Nanobody Design Against a Pseudomonas Ig-like Domain-Containing Protein

The target, an Ig-like domain-containing protein from Pseudomonas: MTAQVKALAAPELKEAEHGVLHVGKLEGPATGLVHTYPNQAERDVVTLSVKTSTGNSFEADTVVTAAGVGKPVTFAIPKDVFEKKLVPGASVKLYCTVTDDAGNSSASPSLTVQLKL

The starting nanobody, numbered sequentially along its chain: QVQLVESGGGSVQAGGSLRLSCAASGQLSNFGNVGWFRQAPGKEREGVAALNVIDGKTYYADSVKGRFTVSLDNAKNTVYLQMNSLKPEDTALYYCAAGFAIPPYVDYSESYGYWGQGTQVTVSA

Predicted starting complex, target first:
């Protein structure tokens, strides 16, 4: 079997610094970045998944177009995803998946970020 | 659960102007993209204008550049499409859309998860 594997890096949370997101400093949505990946192709479906330790979740997807091949994919993550039920010690995990047009899926490792006000 | 509701459609003679509005039940500032699409009878839906909520950049289909302007008023939680120098080929059902993905290309309907019901624009010769 020679199926193509999409080796995915963990997504980036751009507003995090040193593994911490200061939720009170966000002035709008946070930015989840899915890096370009080997064998990125038109019609790949890229999904970003976000889950906090306090039970909030967010998921969004998009499709890679011909012009988007070789480029990262960026998602706005609403501030409320981090802000609701925020308690000391809360964290968020982010990961991405890619599903090609044949239905084959790959998942990234998770990024874990600590949440502070 | 965000609902988008368009208004401002109607009939106008060629050369005229209309301003479409799209009101949202949730904060539009939480999205990555807001934009406008249209569908004429017997045609595929096409992108008209888009706005990147993060950096404010705007994008237009070639057929409307210089005539249409998209904008976002965060205080009113409303997206606008100002349509000037209207032509009969602009006749279509116009949809407001919002989504979280941020590629800059206007024709990315798959990047929008939330859609209005549409408002009709009819331009007579």
């Amino acid at each position: 079997m020679t199926a193509q594997v999409k080796a995915l890096a963990a997504p980036e949370l751009k507003e995090a610094e040193h593994g911490v997101l200061h939720v009170g400093k966000l002035e709008g949505p946070a930015t989840g970045l899915v890096h370009t990946y080997p064998n990125q192709a038109e019609r790949d479906v890229v999904t970003l998944s976000v889950k906090t330790s306090t039970g909030n979740s967010f998921e969004a997807d998009t499709v890679v177009t011909a012009a988007g091949v070789g480029k990262p994919v960026t998602f706005a993550i609403p501030k409320d995803v981090f802000e609701k039920k925020l308690v000391p010690g809360a964290s968020v995990k982010l990961y991405c998946t890619v599903t090609d047009d044949a239905g084959n899926s790959s998942a990234s490792p998770s990024l874990t970020v600590q949440l502070k006000l | 659960q965000v609902q988008l509701v368009e208004s401002g459609g109607g009939s106008v003679q060629a050369g005229g102007s209309l301003r479409l509005s799209c009101a949202a039940s949730g904060q539009l500032s939480n999205f990555g993209n807001v934009g406008w699409f249209r569908q004429a009878p017997g045609k595929e839906r096409e992108g008209v204008a888009a706005l990147n909520v993060i950096d404010g950049k705007t994008y237009y289909a070639d057929s409307v550049k210089g005539r249409f302007t998209v904008s976002l008023d965060n205080a009113k939680n409303t997206v606008y499409l100002q349509m000037n120098s209207l032509k009969p080929e602009d006749t279509a059902l116009y949809y407001c859309a919002a989504g979280f993905a941020i590629p800059p290309y206007v024709d990315y309907s798959e990047s929008y998860g939330y859609w209005g019901q549409g408002t009709q624009v009819t331009v007579s010769a």

All structures and binding outcomes here are computer predictions, not measurements.

Mutant 1. We began in the binder's CDR1 with Ser29Asp+Asn30Phe. Ser29 grazed the target's Pro29, and Asn30 rested on the target's Pro78. Predicted affinity fell sharply, so the starting design remained the incumbent. No reliable bound arrangement emerged. The new charge or the bulky ring may have been hard to accommodate, but the two could not be separated.

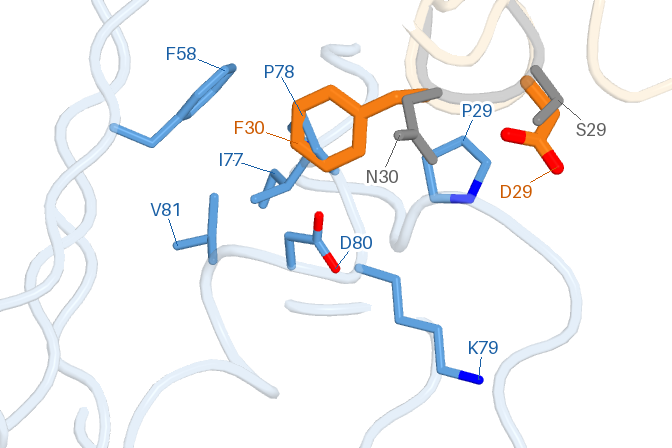
Ser29Asp+Asn30Phe laid onto the earlier design's pose near target Pro29 and Pro78, with old side chains gray, new ones orange and target residues blue. Throughout, dashed lines are the polar contacts of just the one model drawn; some don't hold up in repeat predictions, and the text doesn't count them.

Mutant 2. In CDR3, Tyr105Phe+Tyr108Leu replaced tyrosines that lay against the target's Ala67 and Thr65, respectively. This mutant was expected to be a weaker binder and was set aside. Its placement on the target was uncertain. Both edits removed a hydroxyl, but without dependable contacts the cause stayed unclear.

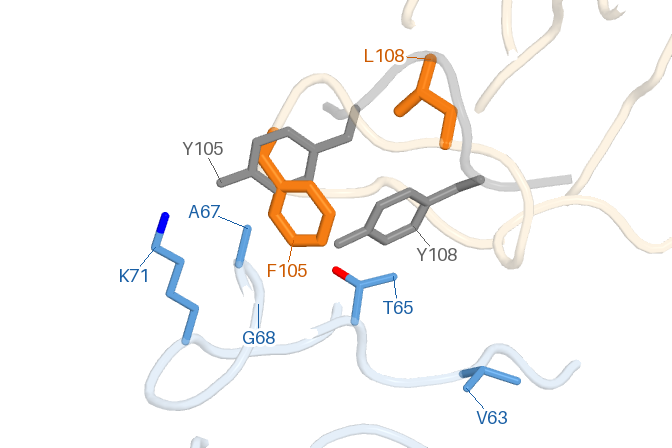
Tyr105Phe+Tyr108Leu beside target Val63, Thr65 and Ala67.

Mutant 3. Phe100Tyr+Gly113Ser also fell within CDR3. Phe100 sat against the target's Phe58, Ala60 and Pro78 and made a backbone-to-backbone hydrogen bond with its Ala76, while Gly113 had no lasting contact. The pair was predicted to be beneficial and became the incumbent. Tyr100 kept all the old ring's contacts, and Ser113 did not engage the target. Tyrosine preserves the flat surface that suits this nonpolar patch, though the contacts did not explain the gain.

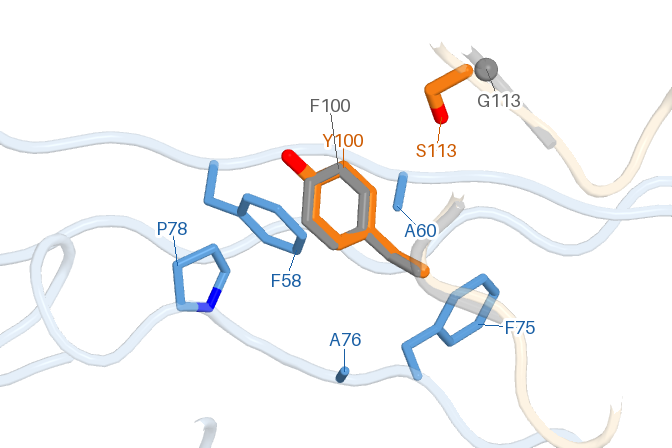
Phe100Tyr+Gly113Ser with target Phe58, Ala60, Ala76 and Pro78.

Mutant 4. Tyr108Ile changed a CDR3 residue that, in the incumbent, leaned on the target's Val63 and Thr65. The edit was predicted to be neutral, and we kept the tyrosine. Ile108 still met Thr65 but no longer Val63, suggesting that an aromatic ring was dispensable here.

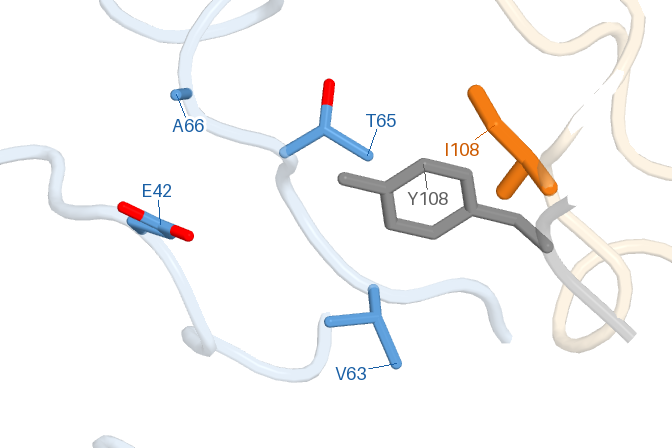
Tyr108Ile near target Val63 and Thr65.

Mutant 5. Next came Ile102Val+Ser111Gln in CDR3. Ile102 lay across the target's Thr74 and Ala76, its backbone hydrogen-bonded to that of Thr74, and Ser111 hydrogen-bonded to the target's Thr62. Predicted affinity fell, and the incumbent stood. Both hydrogen bonds survived, but Val102 no longer reached Ala76, and the binder's Glu110 came away from the target's Val63. The shorter valine may have covered less of the strand, or the longer glutamine may have nudged its neighbour.

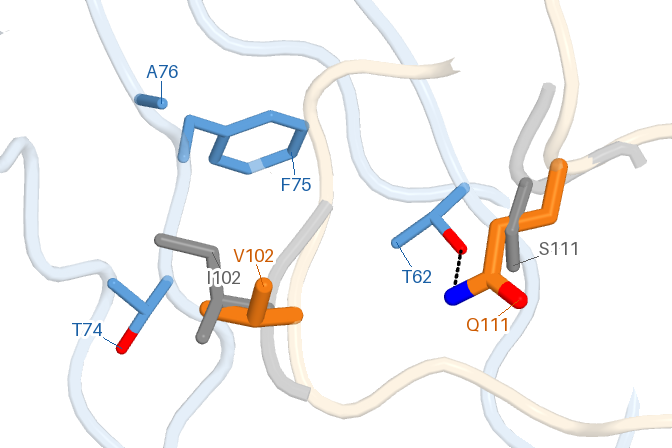
Ile102Val+Ser111Gln against target Thr62, Thr74 and Ala76.

Mutant 6. Gly32Asp+Ile102Leu paired a CDR1 glycine, which brushed the target's Ala76, with the isoleucine on the target's Thr74 and Ala76. These edits were expected to reduce affinity greatly and were dropped. The nanobody found no convincing position on the target. A charged side chain where there had been none may have crowded the interface, although leucine's different branching could also have mattered.

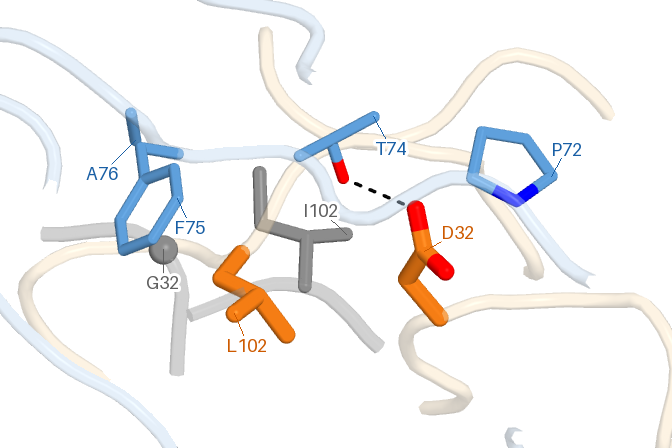
Gly32Asp+Ile102Leu near target Thr74, Phe75 and Ala76.

Mutant 7. Gly32Asn+Ile102Val addressed the same two binder residues, again beside the target's Thr74 and Ala76. A much weaker binder was predicted, leaving the incumbent in place. The bound arrangement was again unresolved. Asparagine is uncharged, and Val102 had allowed a defined complex in mutant 5, so suspicion fell on adding bulk at position 32 or losing glycine's backbone freedom.

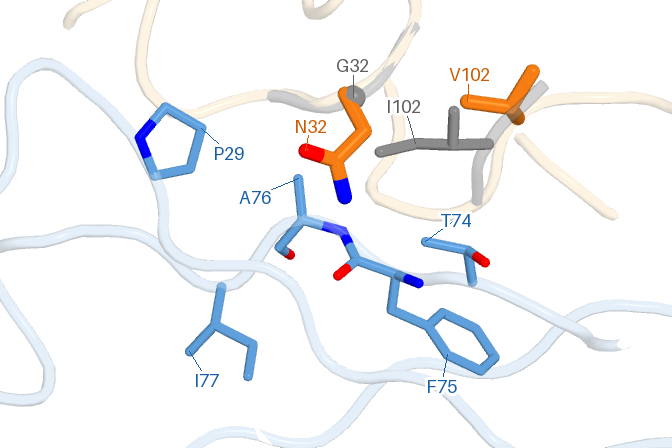
Gly32Asn+Ile102Val laid onto the earlier design's pose, with target Pro29, Thr74 and Ala76.

Mutant 8. Pro103Leu+Asp107Asn altered two CDR3 residues that had no persistent contact with the target. Predicted affinity rose, and this became the incumbent. Leu103 only skimmed the target's Thr62, and Asn107 stayed clear, but other binder residues gained contacts. Ile102 met the target's Phe75, Tyr105 hydrogen-bonded to its Thr65, and Ser111 formed a backbone hydrogen bond with its Thr62. Removing a rigid proline, a negative charge or both may have let the loop settle more closely.

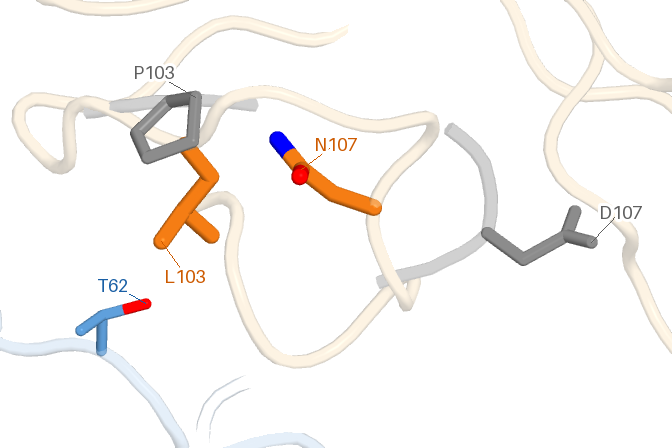
Pro103Leu+Asp107Asn with target Thr62.

Mutant 9. We then tried Asn30Val+Tyr105Gln. Asn30 rested on the target's Pro78, while Tyr105 touched the target's Thr65 and Ala67 and hydrogen-bonded to the former. The combination was predicted to be deleterious and was not kept. Val30 held on to Pro78, but Gln105 made only glancing contact. The binder's Glu110 lost the target's Val63, and Ser111 traded its backbone hydrogen bond to the target's Thr62 for another kind. This wider shift in CDR3 may have mattered, though neither edit could be singled out.

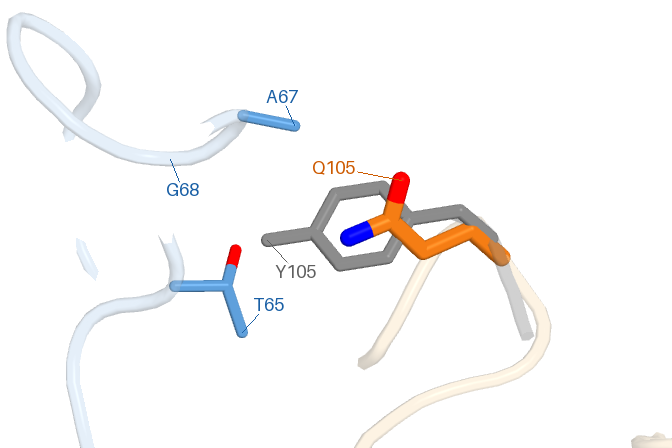
Tyr105Gln beside target Thr65, Ala67 and Gly68.

Mutant 10. Gly99Thr added a side chain near the start of CDR3, where the glycine had made no regular contact. This single edit was expected to enhance affinity, and it joined the incumbent. Thr99 just reached the target's Asp61. So light a touch hardly explained the gain; a branched residue may instead have steadied the backbone leading into Tyr100.

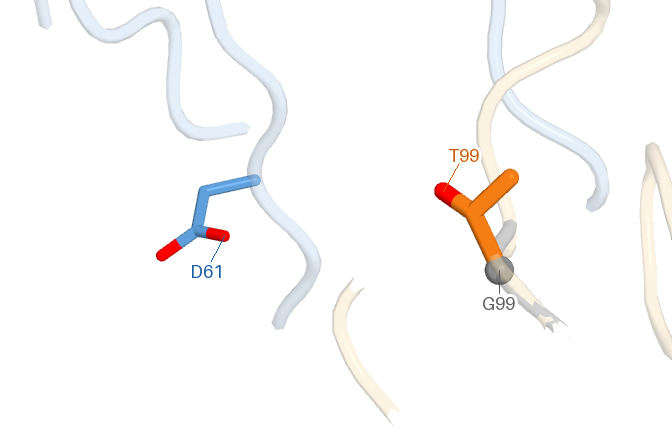
Gly99Thr next to target Asp61.

Mutant 11. In Ser29Leu+Tyr100Ser, the old serine grazed the target's Pro29, and the old tyrosine covered the target's Phe58, Ala60 and Pro78 while pairing with the backbone of Ala76. Predicted affinity dropped steeply, and we discarded the pair. Leu29 touched as lightly as before. Ser100 kept the backbone bond but left the nonpolar patch uncovered, which was the likeliest cause. Added contacts from the binder's Ile102 and Tyr105, to the target's Ala76 and Ala67 respectively, did not compensate.

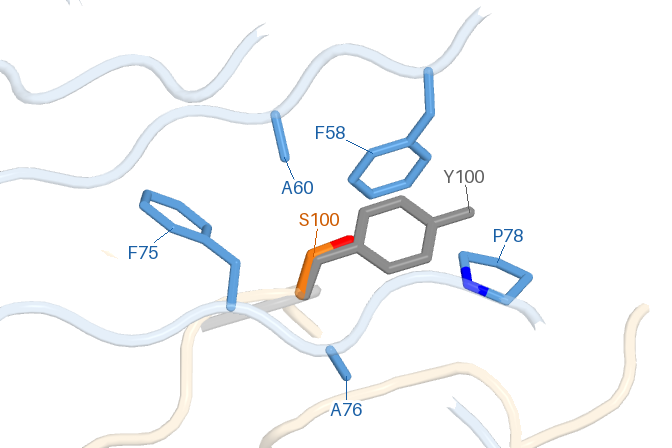
Tyr100Ser facing target Phe58, Ala60, Ala76 and Pro78.

Mutant 12. Thr99Lys+Ala101Trp changed the residues flanking the binder's Tyr100. Thr99 lightly touched the target's Asp61, and Ala101 nestled against the target's Thr62 and Phy75-bearing strand at Phe75. The result was expected to be a far weaker binder, so the incumbent stayed. No trustworthy complex was obtained. Tryptophan probably could not fit a space suited to a methyl group, although the long lysine may have contributed despite the nearby negative charge.

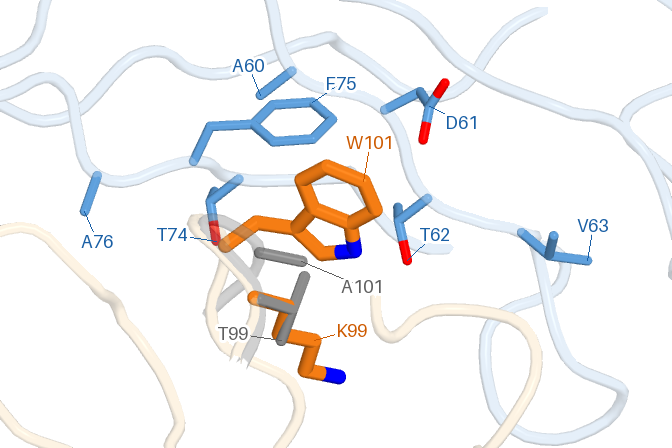
Thr99Lys+Ala101Trp laid onto the earlier design's pose, among target Asp61, Thr62 and Phe75.

Mutant 13. Asn107Thr+Tyr108Pro replaced an asparagine that stood clear of the target and a tyrosine that lay on the target's Thr65. The edits were predicted to be beneficial, and both were carried forward. Thr107 now sat against Thr65, which Pro108 only brushed. The binder's Tyr105 lost its hydrogen bond to Thr65 but gained contact with the target's Ala67. Proline may have stiffened the loop in a shape that presented threonine to the target, but neither edit was tested alone.

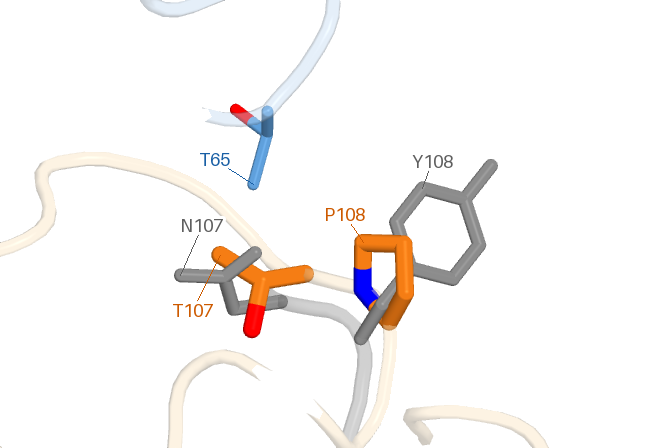
Asn107Thr+Tyr108Pro at target Thr65.

Mutant 14. Ser113Gly restored the starting residue where the serine had come to graze the target's Asp61. Predicted affinity was essentially unchanged, and Ser113 stayed in the incumbent. The glycine made no lasting contact. Serine thus seemed to add little, which pointed to Phe100Tyr as the useful edit in mutant 3, though the loop had since changed.

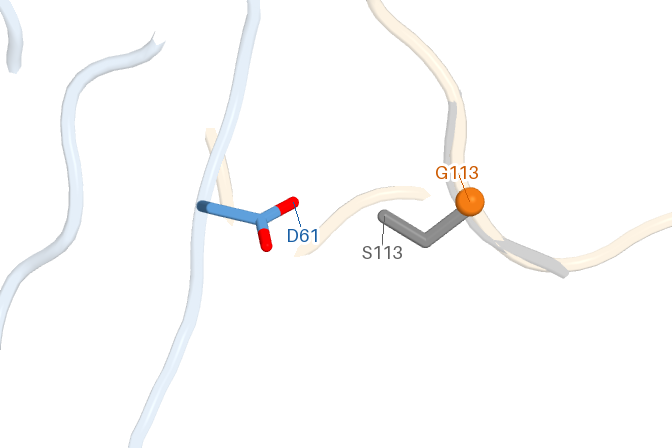
Ser113Gly near target Asp61.

Mutant 15. Thr99Gly+Tyr100Phe restored two other starting residues, replacing the threonine beside the target's Asp61 and the tyrosine on its Phe58, Ala60 and Pro78. This was expected to reduce affinity substantially and was rejected. Phe100 kept the tyrosine's contacts, while Gly99 had none. Elsewhere in the binder, Ile102 and Tyr105 gained contacts, but Thr107 left the target's Thr65 and Ser111 lost its backbone bond to the target's Thr62. The loop appeared to have shifted, and the outcome agreed with mutants 3 and 10.

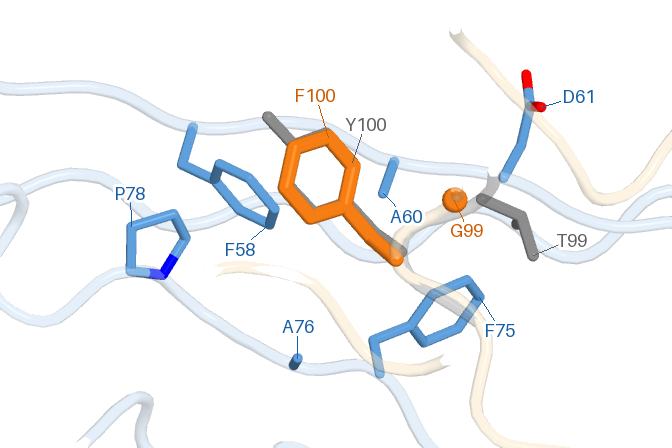
Thr99Gly+Tyr100Phe with target Phe58, Ala60, Asp61 and Pro78.

Mutant 16. With Tyr100Trp+Ile102Leu, we changed the ring on the target's Phe58, Ala60 and Pro78 and the isoleucine on its Thr74 and Phe75. Predicted affinity declined, and the incumbent held. Both new residues kept the same partners and backbone hydrogen bonds, so the contacts did not account for the loss. A larger ring or a differently branched chain may simply have fitted less snugly.

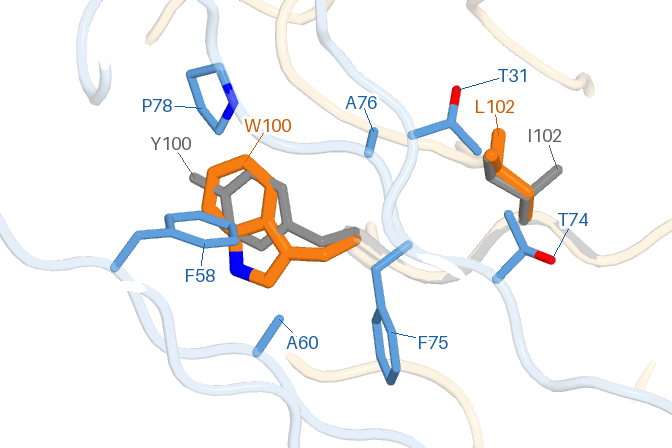
Tyr100Trp+Ile102Leu against target Phe58, Ala60, Thr74, Phe75 and Pro78.

Mutant 17. Tyr100Asn+Tyr105Phe replaced the tyrosine over the target's Phe58, Ala60 and Pro78 and the one on its Ala67. The pair was predicted to be strongly deleterious and was left behind. Phe105 still touched Ala67. Asn100 retained Phe58, Ala60 and the backbone pairing with the target's Ala76, even adding a hydrogen bond to that backbone, but lost Pro78. As with serine, a small polar residue seemed a poor substitute for a ring.

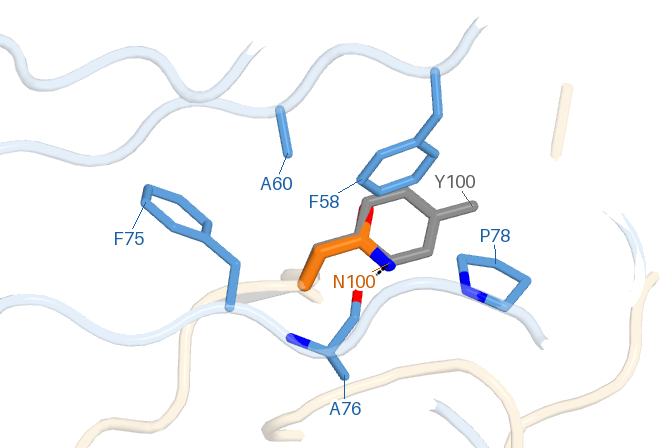
Tyr100Asn facing target Phe58, Ala60, Ala76 and Pro78.

Mutant 18. Ser29Asn+Tyr105Gly changed the serine that skimmed the target's Pro29 and the tyrosine resting on the target's Ala67. These edits were predicted to be neutral, and the incumbent was retained. Asn29 touched as lightly as serine had, while Gly105 lost contact altogether. Unless asparagine offset a loss, the ring contributed little by this stage, so earlier declines involving position 105 may have owed more to the accompanying edits.

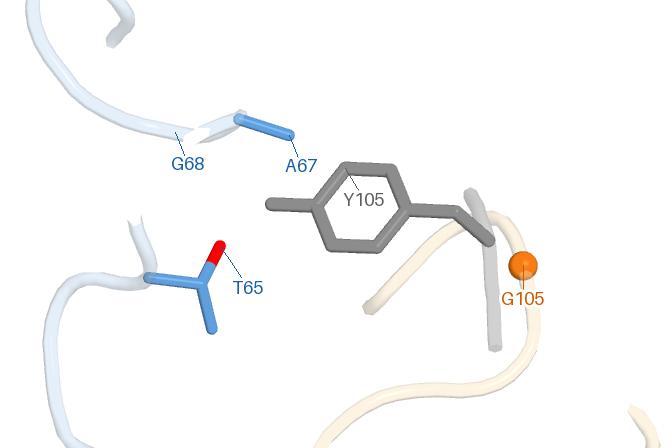
Tyr105Gly near target Thr65, Ala67 and Gly68.

The best design was mutant 13, carrying Gly99Thr+Phe100Tyr+Pro103Leu+Asp107Thr+Tyr108Pro+Gly113Ser relative to the start. It was expected to be a far stronger binder, and its interface was modelled with confidence.

Its sequence was: QVQLVESGGGSVQAGGSLRLSCAASGQLSNFGNVGWFRQAPGKEREGVAALNVIDGKTYYADSVKGRFTVSLDNAKNTVYLQMNSLKPEDTALYYCAATYAILPYVTPSESYSYWGQGTQVTVSA

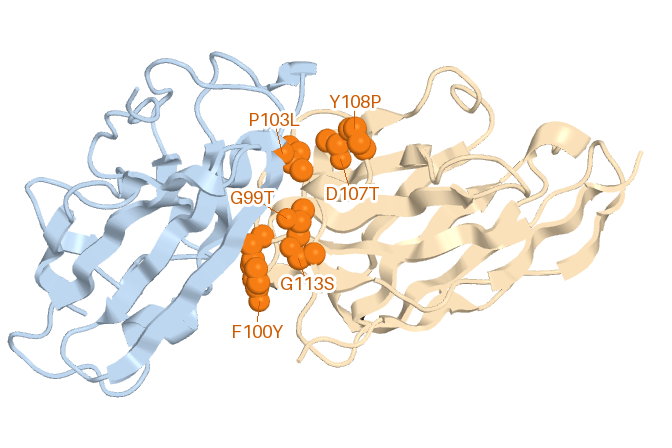
The whole final complex, with the target pale blue, the binder pale orange and side chains that differ from the start as orange spheres.

So what did this target want? The predictions favored a CDR3 lying along its strands, with binder positions 100 to 102 carrying the core of the interface. Position 100 called for an aromatic ring, preferably tyrosine, over the target's Phe58, Ala60 and Pro78. A small alanine at 101 suited the space by the target's Thr62 and Phe75, and isoleucine at 102 suited its Thr74 and Phe75. Backbone hydrogen bonds from 100 and 102 to the target's Ala76 and Thr74 secured this stretch.

Around that core, the predictions favored threonine at binder position 99, the one gain traced to a lone edit. They also favored leucine at 103 and threonine with proline at 107 and 108, each adopted as part of a pair and possibly helping through loop shape. The binder's Asn30, Glu110 and Ser111 supplied supporting contacts to the target's Pro78, Val63 and Thr62, while positions 105 and 113 looked more forgiving. The changes to avoid, all inferred from paired edits, were small polar residues at 100, bulk at 101, aspartate or asparagine in place of Gly32 and, less certainly, valine or leucine at 102.